Varying a minibinder against an Actinomycetes acetyltransferase

The starting design is an 87-residue minibinder modelled against an acetyltransferase from Actinomycetes, a ribosomal protein N-acetylase. Its N-terminal loop reaches in to the target's strands, while its first and second helices rest on the neighbouring surface.

Target sequence: MNCSPLVLPSTAPTFGDVCLRAFDDRDVDMLRDLSTDPYVPTIGTLPGHADREEALAYIARQHERLRTRAGYSFCVADRNTDEALGAAGLNFTAPAAGRVSAGYSVAPRSRGRNVAGEALTALTRFAWTLPELFRVELYIEPWNVASVRTAEFAGYEREGLLRSHQEIGGRRVDMLLYAAIRPDAGASGSGEA

Starting design: GAAASPNIDGAGVNPVDQLQKQSAILFKEFLQSAKAAKVSPEKKEKLKAILKEGEREIMDLLKEGKVTLEEAKKLLQENLDEVKKKM

A model of the two together, with the target as the first chain:
Amino acid sequence: MNCSPLVLPSTAPTFGDVCLRAFDDRDVDMLRDLSTDPYVPTIGTLPGHADREEALAYIARQHERLRTRAGYSFCVADRNTDEALGAAGLNFTAPAAGRVSAGYSVAPRSRGRNVAGEALTALTRFAWTLPELFRVELYIEPWNVASVRTAEFAGYEREGLLRSHQEIGGRRVDMLLYAAIRPDAGASGSGEA
Amino acid sequence: GAAASPNIDGAGVNPVDQLQKQSAILFKEFLQSAKAAKVSPEKKEKLKAILKEGEREIMDLLKEGKVTLEEAKKLLQENLDEVKKKM
């Protein structure tokens, strides 16, 4: 029985001006800002317009994901100032088959700085440090052009449209499937065209 | 457009993450009930600890395959209901 908690890396994954670190209580203000985006509560466990206690509970749930091996959760932070900017994580959908999915969100006050692109790049490179992982999937609603650009920046390739894939905000929605594939040792970070 | 991708923190992907989404919904109910009952800060922290311990036990049952997701959701609601009786 493998019940050992997942352990965050001792060196924070980093790309560009962002790093990925553990959540802690100082991140409450960022989480409260993030929760004002009406899409955010529909795609994760952070409730809309979260108060301090709800933000702290969210942080505890991120630690619980590690304990239960459900996935990795990171706070996205400015690598120089440690300012919290958003959230990013890997979801252990099919790790025995070498597949996980990724998710991220950027607080409204921190947008316009390519935080999402840098965070997804750092997250994906972290995934490749895990020897069992070969494929990271990203699911994007078709209207979400910003997330499409983020995926492309991080080297993900579109593989298709998944009709009626999941429920978001009370509706069945289609999802674009993007994926990044583990590169050969020493290869560039770009996927194949 | 939104700078967010679905399934951040795993919600809606596997049963454990789906149960955590239900837990977040029920935590809001806990906070509302504690406010309505004018529970002292000290008592609220004790009740919150009890709530979280029950949630952890239910999460472990789901992870171990001893309950289905729907059974686990019922248990989460029952766990909250028991905590509310102590308010």

In the binder's loop, A3 and S5 form backbone hydrogen bonds with target V106 and Y104, and N7 and I8 do so with target I43. The first helix lays F27 and L31 against target E53 and E54, and the second forms salt bridges with target E53 and R67. All structures and binding effects described here come from computation, not measurement.

Trial 1 changes A to S at position 2, and predicted binding is about equivalent to that of the starting design. Either loop residue rests against target W143, so the added hydroxyl seems to offer little. The starting design is kept.

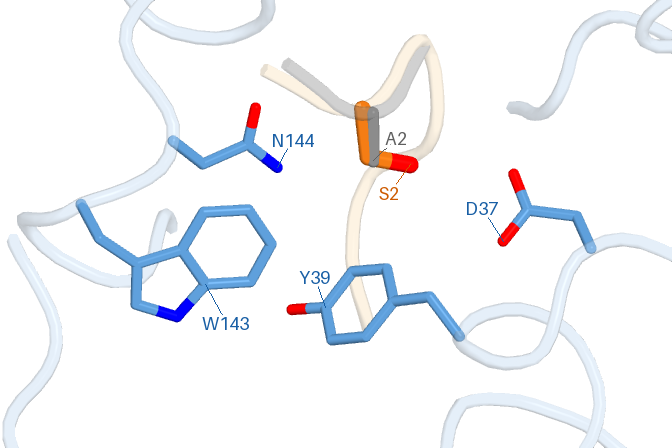
A to S at position 2, with the old side chain gray, the new one orange, and target D37, Y39, W143 and N144 blue. Throughout, dashed lines are the polar contacts of just the one model drawn; the discussion ignores those that don't recur across predictions.

Trial 2 assesses I to Y at position 8 with D to Y at position 17, and the variant is predicted to greatly underperform the best design so far. Binder I8 lies against target I43, A87, G103 and Y104, while D17, in the first helix, forms a salt bridge with target R65. The variant cannot be placed reliably, so its contacts are unknown. Tyrosine may be too large for the space around I8, but either change could be responsible. Neither is kept.

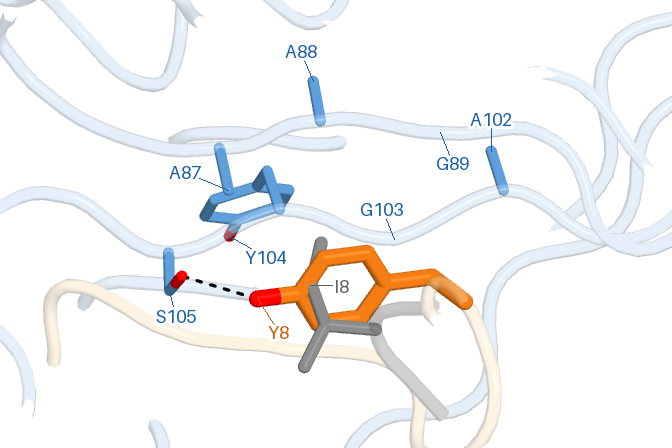
I to Y at position 8, with target A87, G103, Y104 and S105.

Trial 3 changes N to T at position 7 and L to N at position 31, which according to the structural model sharply decreases binding. Binder N7 hydrogen bonds to target I43, N91 and Q166, and L31 leans on target E53 and E54. No dependable bound arrangement emerges. Threonine may fall short of Q166, and asparagine offers less nonpolar surface than leucine, but the effects cannot be separated. Both are dropped.

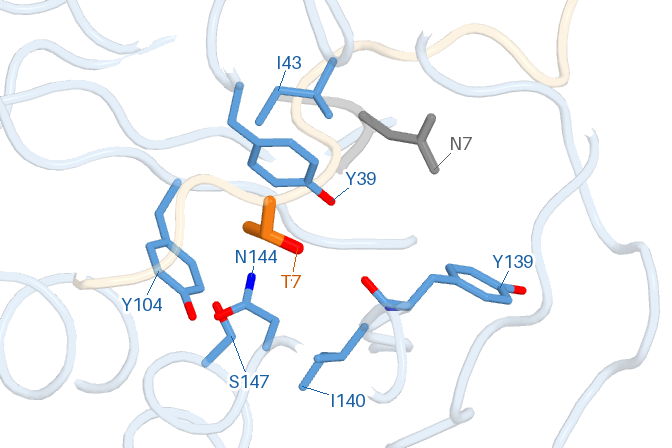
N to T at position 7, laid onto the earlier design's pose, with target Y39, I43, Y104 and Y139.

Trial 4 changes D to G at position 17, and the expected effect on affinity is beneficial. The salt bridge to target R65 disappears, and glycine only grazes target T45. Elsewhere, binder D9 now lies against R65, and the backbone of binder A2 hydrogen bonds to target S147. Losing a salt bridge and putting glycine in a helix are both usually costly, so one possible explanation is that R65 is freed to settle against the binder's loop. G17 is carried forward.

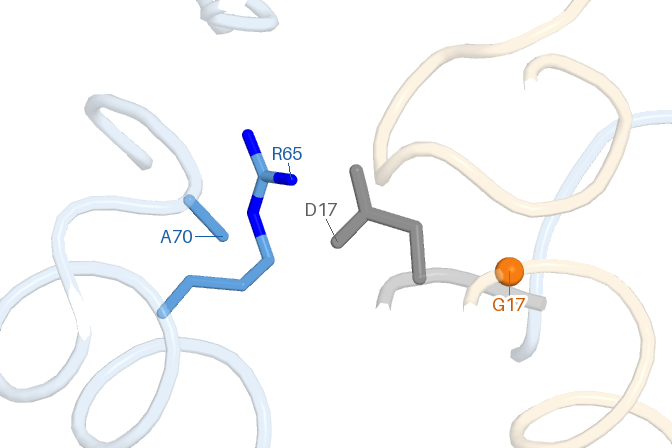
D to G at position 17, with target R65 and A70.

Trial 5 changes K to R at position 28, and predicted binding is much stronger than in the best design so far. Both side chains reach from the first helix to form a salt bridge with target E54, but arginine also hydrogen bonds to the backbone of target G48. Its broad guanidinium group probably lets it hold both partners at once, outweighing a lost hydrogen bond between binder D9 and target Q62. R28 is carried forward.

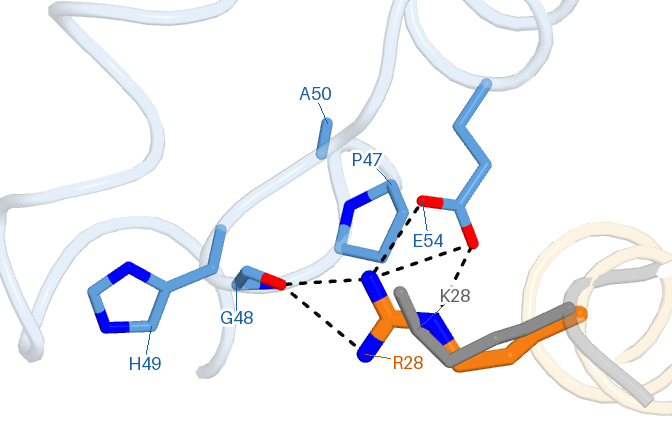
K to R at position 28, with target G48, H49 and E54.

Trial 6 assesses R to A at position 28 with D to E at position 60, and the variant is predicted to fall far below the best design so far. Its position on the target is uncertain. Alanine cannot make arginine's bonds to target G48 and E54, a likely cost, though lengthening D60 in the second helix could also upset its salt bridge with target R67. Neither change is kept.

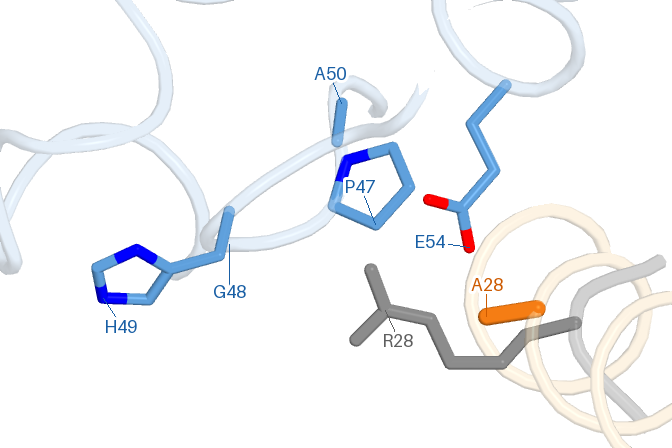
R to A at position 28, with target G48, A50 and E54.

Trial 7 changes A to L at position 2 and S to F at position 5, which in the model decreases binding. Leucine rests on target W143, but position 2 loses its backbone hydrogen bond to target S147. Phenylalanine lies against target G103 and Y104 without serine's hydrogen bonds to the Y104 backbone. Trading these bonds for nonpolar contact appears unfavorable, although neither change is tested alone. Both are dropped.

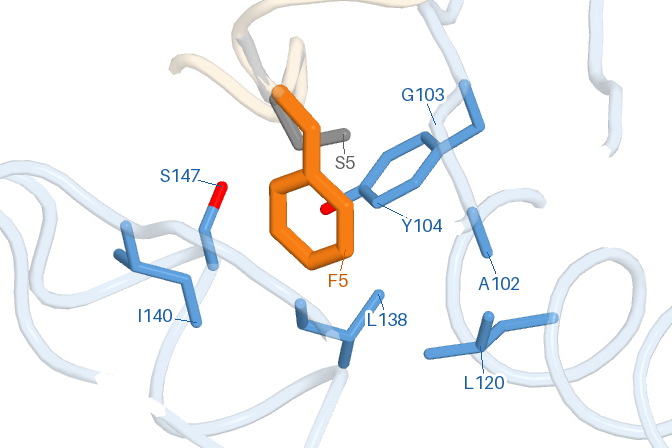
S to F at position 5, with target G103, Y104, L138 and I140.

Trial 8 changes V to E at position 13, and the expected effect on affinity is strongly detrimental. This loop valine sits against target N91 and T93, whereas glutamate hydrogen bonds to target S101 instead. Binder V16 also loses touch with target A70, and binder Q20 with target R61. New hydrogen bonds here and elsewhere apparently cannot repay the lost packing and the cost of bringing a charge into the interface. V13 stays.

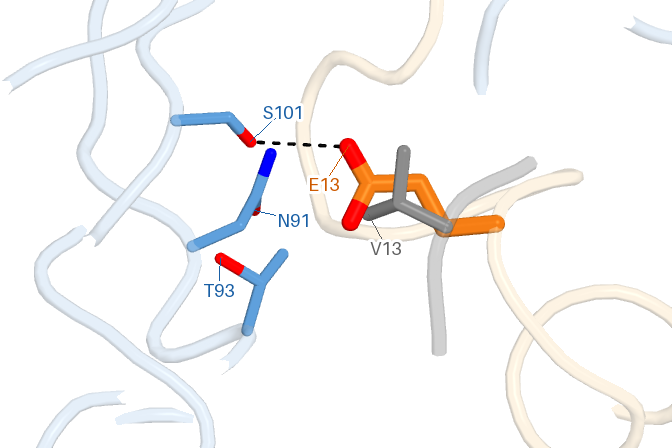
V to E at position 13, with target N91, T93 and S101.

Trial 9 changes G to Y at position 10, and predicted binding is much weaker than in the best design so far. Tyrosine meets target I43 and G44 and hydrogen bonds to the backbone of target E167. However, glycine's backbone bond to target N91 goes, as do the backbone bond from binder D9 to target R65 and the contact of binder A11 with G44. Glycine probably permits a loop shape that a large side chain disturbs, even one that finds partners of its own. G10 stays.

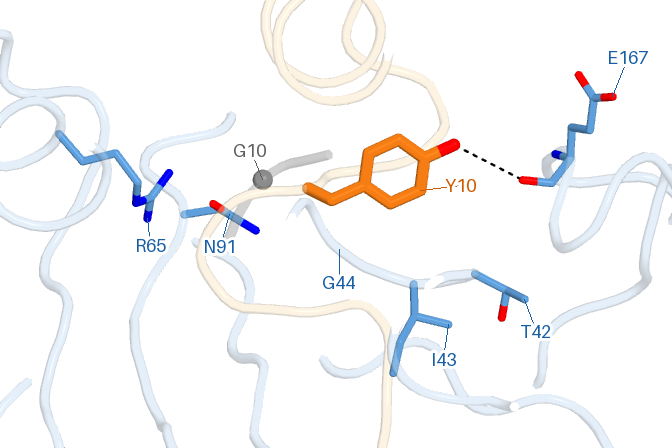
G to Y at position 10, with target I43, G44, R65, N91 and E167.

Trial 10 assesses L to F at position 31, and the variant is predicted to perform far worse than the best design so far. Leucine fits against target E53 and E54, while phenylalanine leaves the model without a trustworthy placement. Being nonpolar is apparently not enough here, and a rigid ring may be the wrong shape. L31 stays.

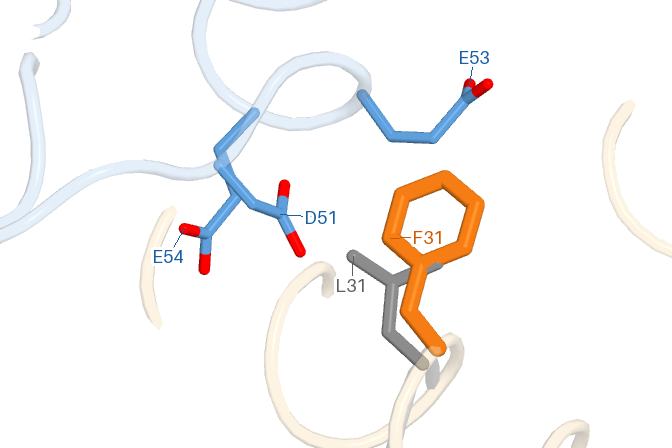
L to F at position 31, with target D51, E53 and E54.

Trial 11 changes A to Y at position 3 and A to D at position 24, which according to the model greatly decreases binding. Binder A3 nestles against target V106 and R111, and A24, in the first helix, lightly brushes target T45 and R61. The new contacts cannot be read with confidence. Tyrosine could crowd the backbone pairing with V106, or aspartate could be poorly accommodated at the interface. Both alanines stay.

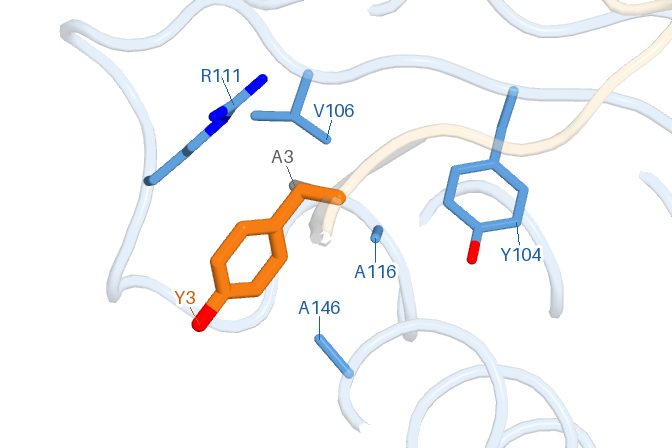
A to Y at position 3, with target Y104, V106 and R111.

Trial 12 changes L to R at position 31, and the expected effect on affinity is severely detrimental. Arginine forms salt bridges with target D51 and E53, as its charge would suggest. Yet leucine's contact with target E54 is lost, and binder V16 and Q20 let go of target A70 and R61. The helix may sit less well overall, and salt bridges near solvent often contribute little. L31 stays.

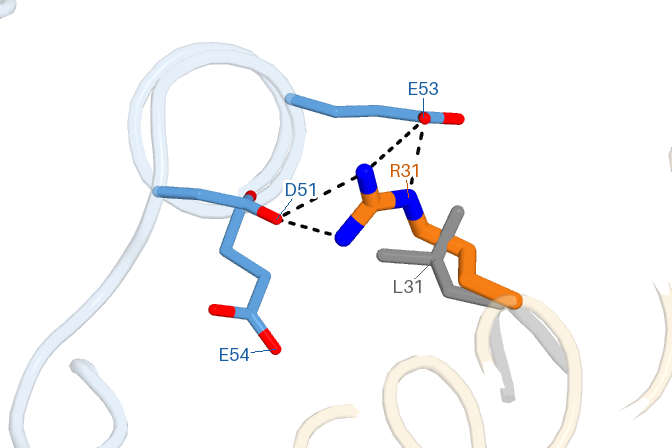
L to R at position 31, with target D51, E53 and E54.

Trial 13 changes Q to H at position 20 and R to Q at position 56, and predicted binding is weaker than in the best design so far. Binder Q20 lies along target R61 and hydrogen bonds to its backbone, whereas histidine scarcely reaches target T45 and R61. In the second helix, Q56 removes a like-charge pairing with target R67 but gives up the packing there, only skimming target E64. Binder K21 also loses contact with target G44 and T45. These losses may outweigh the relief from repulsion, and neither change is kept.

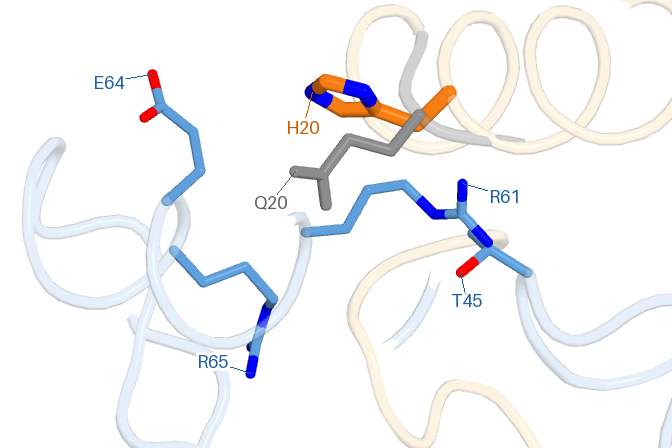
Q to H at position 20, with target T45, R61, E64 and R65.

Trial 14 assesses I to F at position 8, and the variant is predicted to trail the best design so far by a wide margin. Isoleucine fits against target strand residues A87, G103, Y104 and S105, while phenylalanine yields no reliable complex. This single change suggests that the space is too tight for an aromatic ring, which also fits the tyrosine result in trial 2. I8 stays.

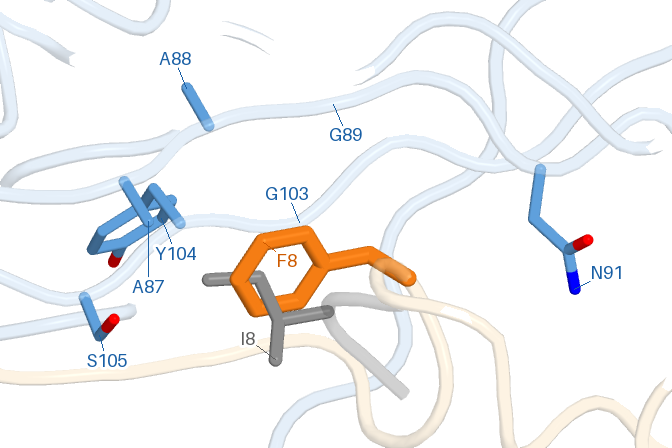
I to F at position 8, with target A87, G103, Y104 and S105.

Trial 15 changes N to T at position 14 and K to V at position 63, which in the model increases binding. Loop position 14 shifts its faint contacts from target A70 and N91 to F92 and T93. In the second helix, valine stays against target T68 but lacks lysine's hydrogen bond to that backbone. Target E64 gains a hydrogen bond from binder Q20 and packing from binder M59. The benefit may come from better seating of the helices, though it cannot be assigned to either change. Both are carried forward.

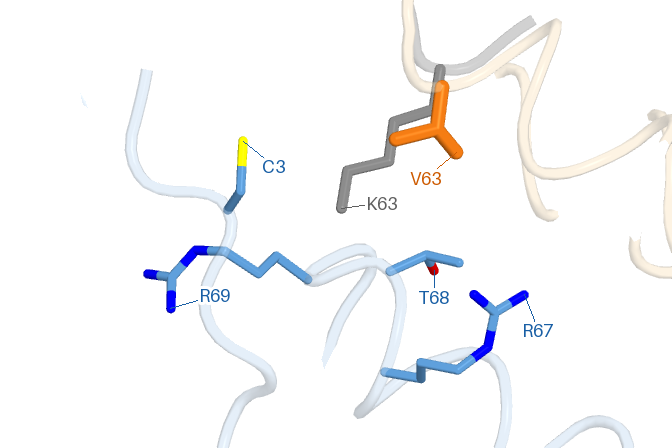
K to V at position 63, with target R67, T68 and R69.

Trial 16 changes S to M at position 5, and essentially no effect on affinity is expected. Methionine keeps the backbone pairing with target Y104 and reaches target G103, L138 and I140. Serine's side-chain hydrogen bond is lost, along with the backbone bond between binder I8 and target I43, so gains and losses plausibly cancel. S5 stays.

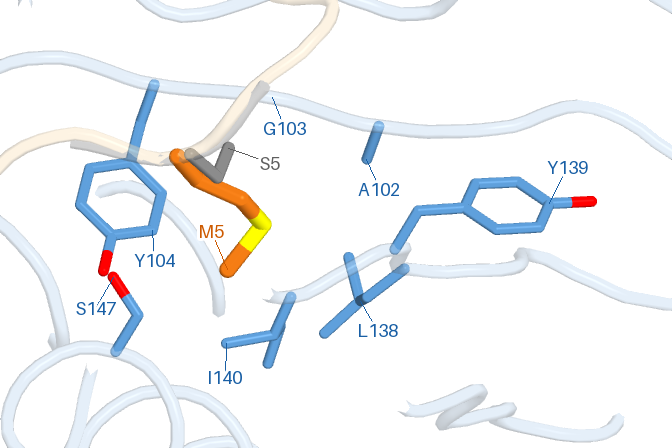
S to M at position 5, with target G103, Y104, L138 and I140.

The best design overall comes from trial 15 and carries N to T at position 14, D to G at position 17, K to R at position 28 and K to V at position 63. It is predicted to bind far better than the start, with a confidently modelled interface.

Final design: GAAASPNIDGAGVTPVGQLQKQSAILFREFLQSAKAAKVSPEKKEKLKAILKEGEREIMDLLVEGKVTLEEAKKLLQENLDEVKKKM

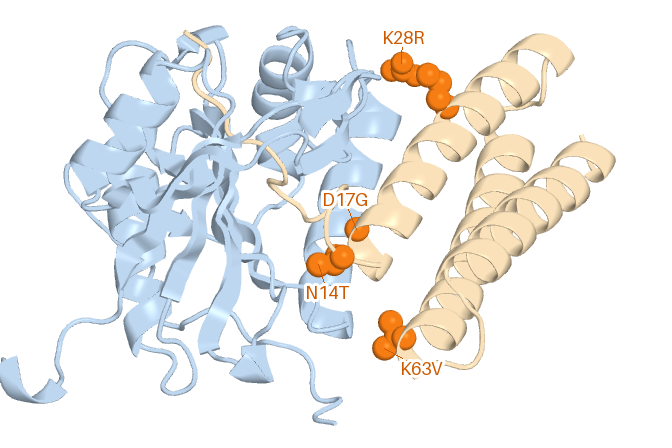
The final complex, with the target pale blue, the binder pale orange and side chains that differ from the start as orange spheres.

Against this target, the predictions favor a binder loop that keeps its backbone hydrogen bonds to target I43, N91, Y104 and V106, with isoleucine at position 8, glycine at 10 and a compact nonpolar valine at 13. Position 2 tolerates serine and position 5 methionine. Along the helices, they favor arginine at 28 to join target G48 and E54, leucine at 31 against target E53 and E54, and glycine over aspartate at 17. Binder T14 and V63 are supported only as a pair, and the case for keeping A3, N7 and Q20 also rests on combined changes. The predictions argue against aromatic rings at 8, 10 and 31, glutamate at 13 and arginine at 31, even where the new side chain adds a hydrogen bond or salt bridge.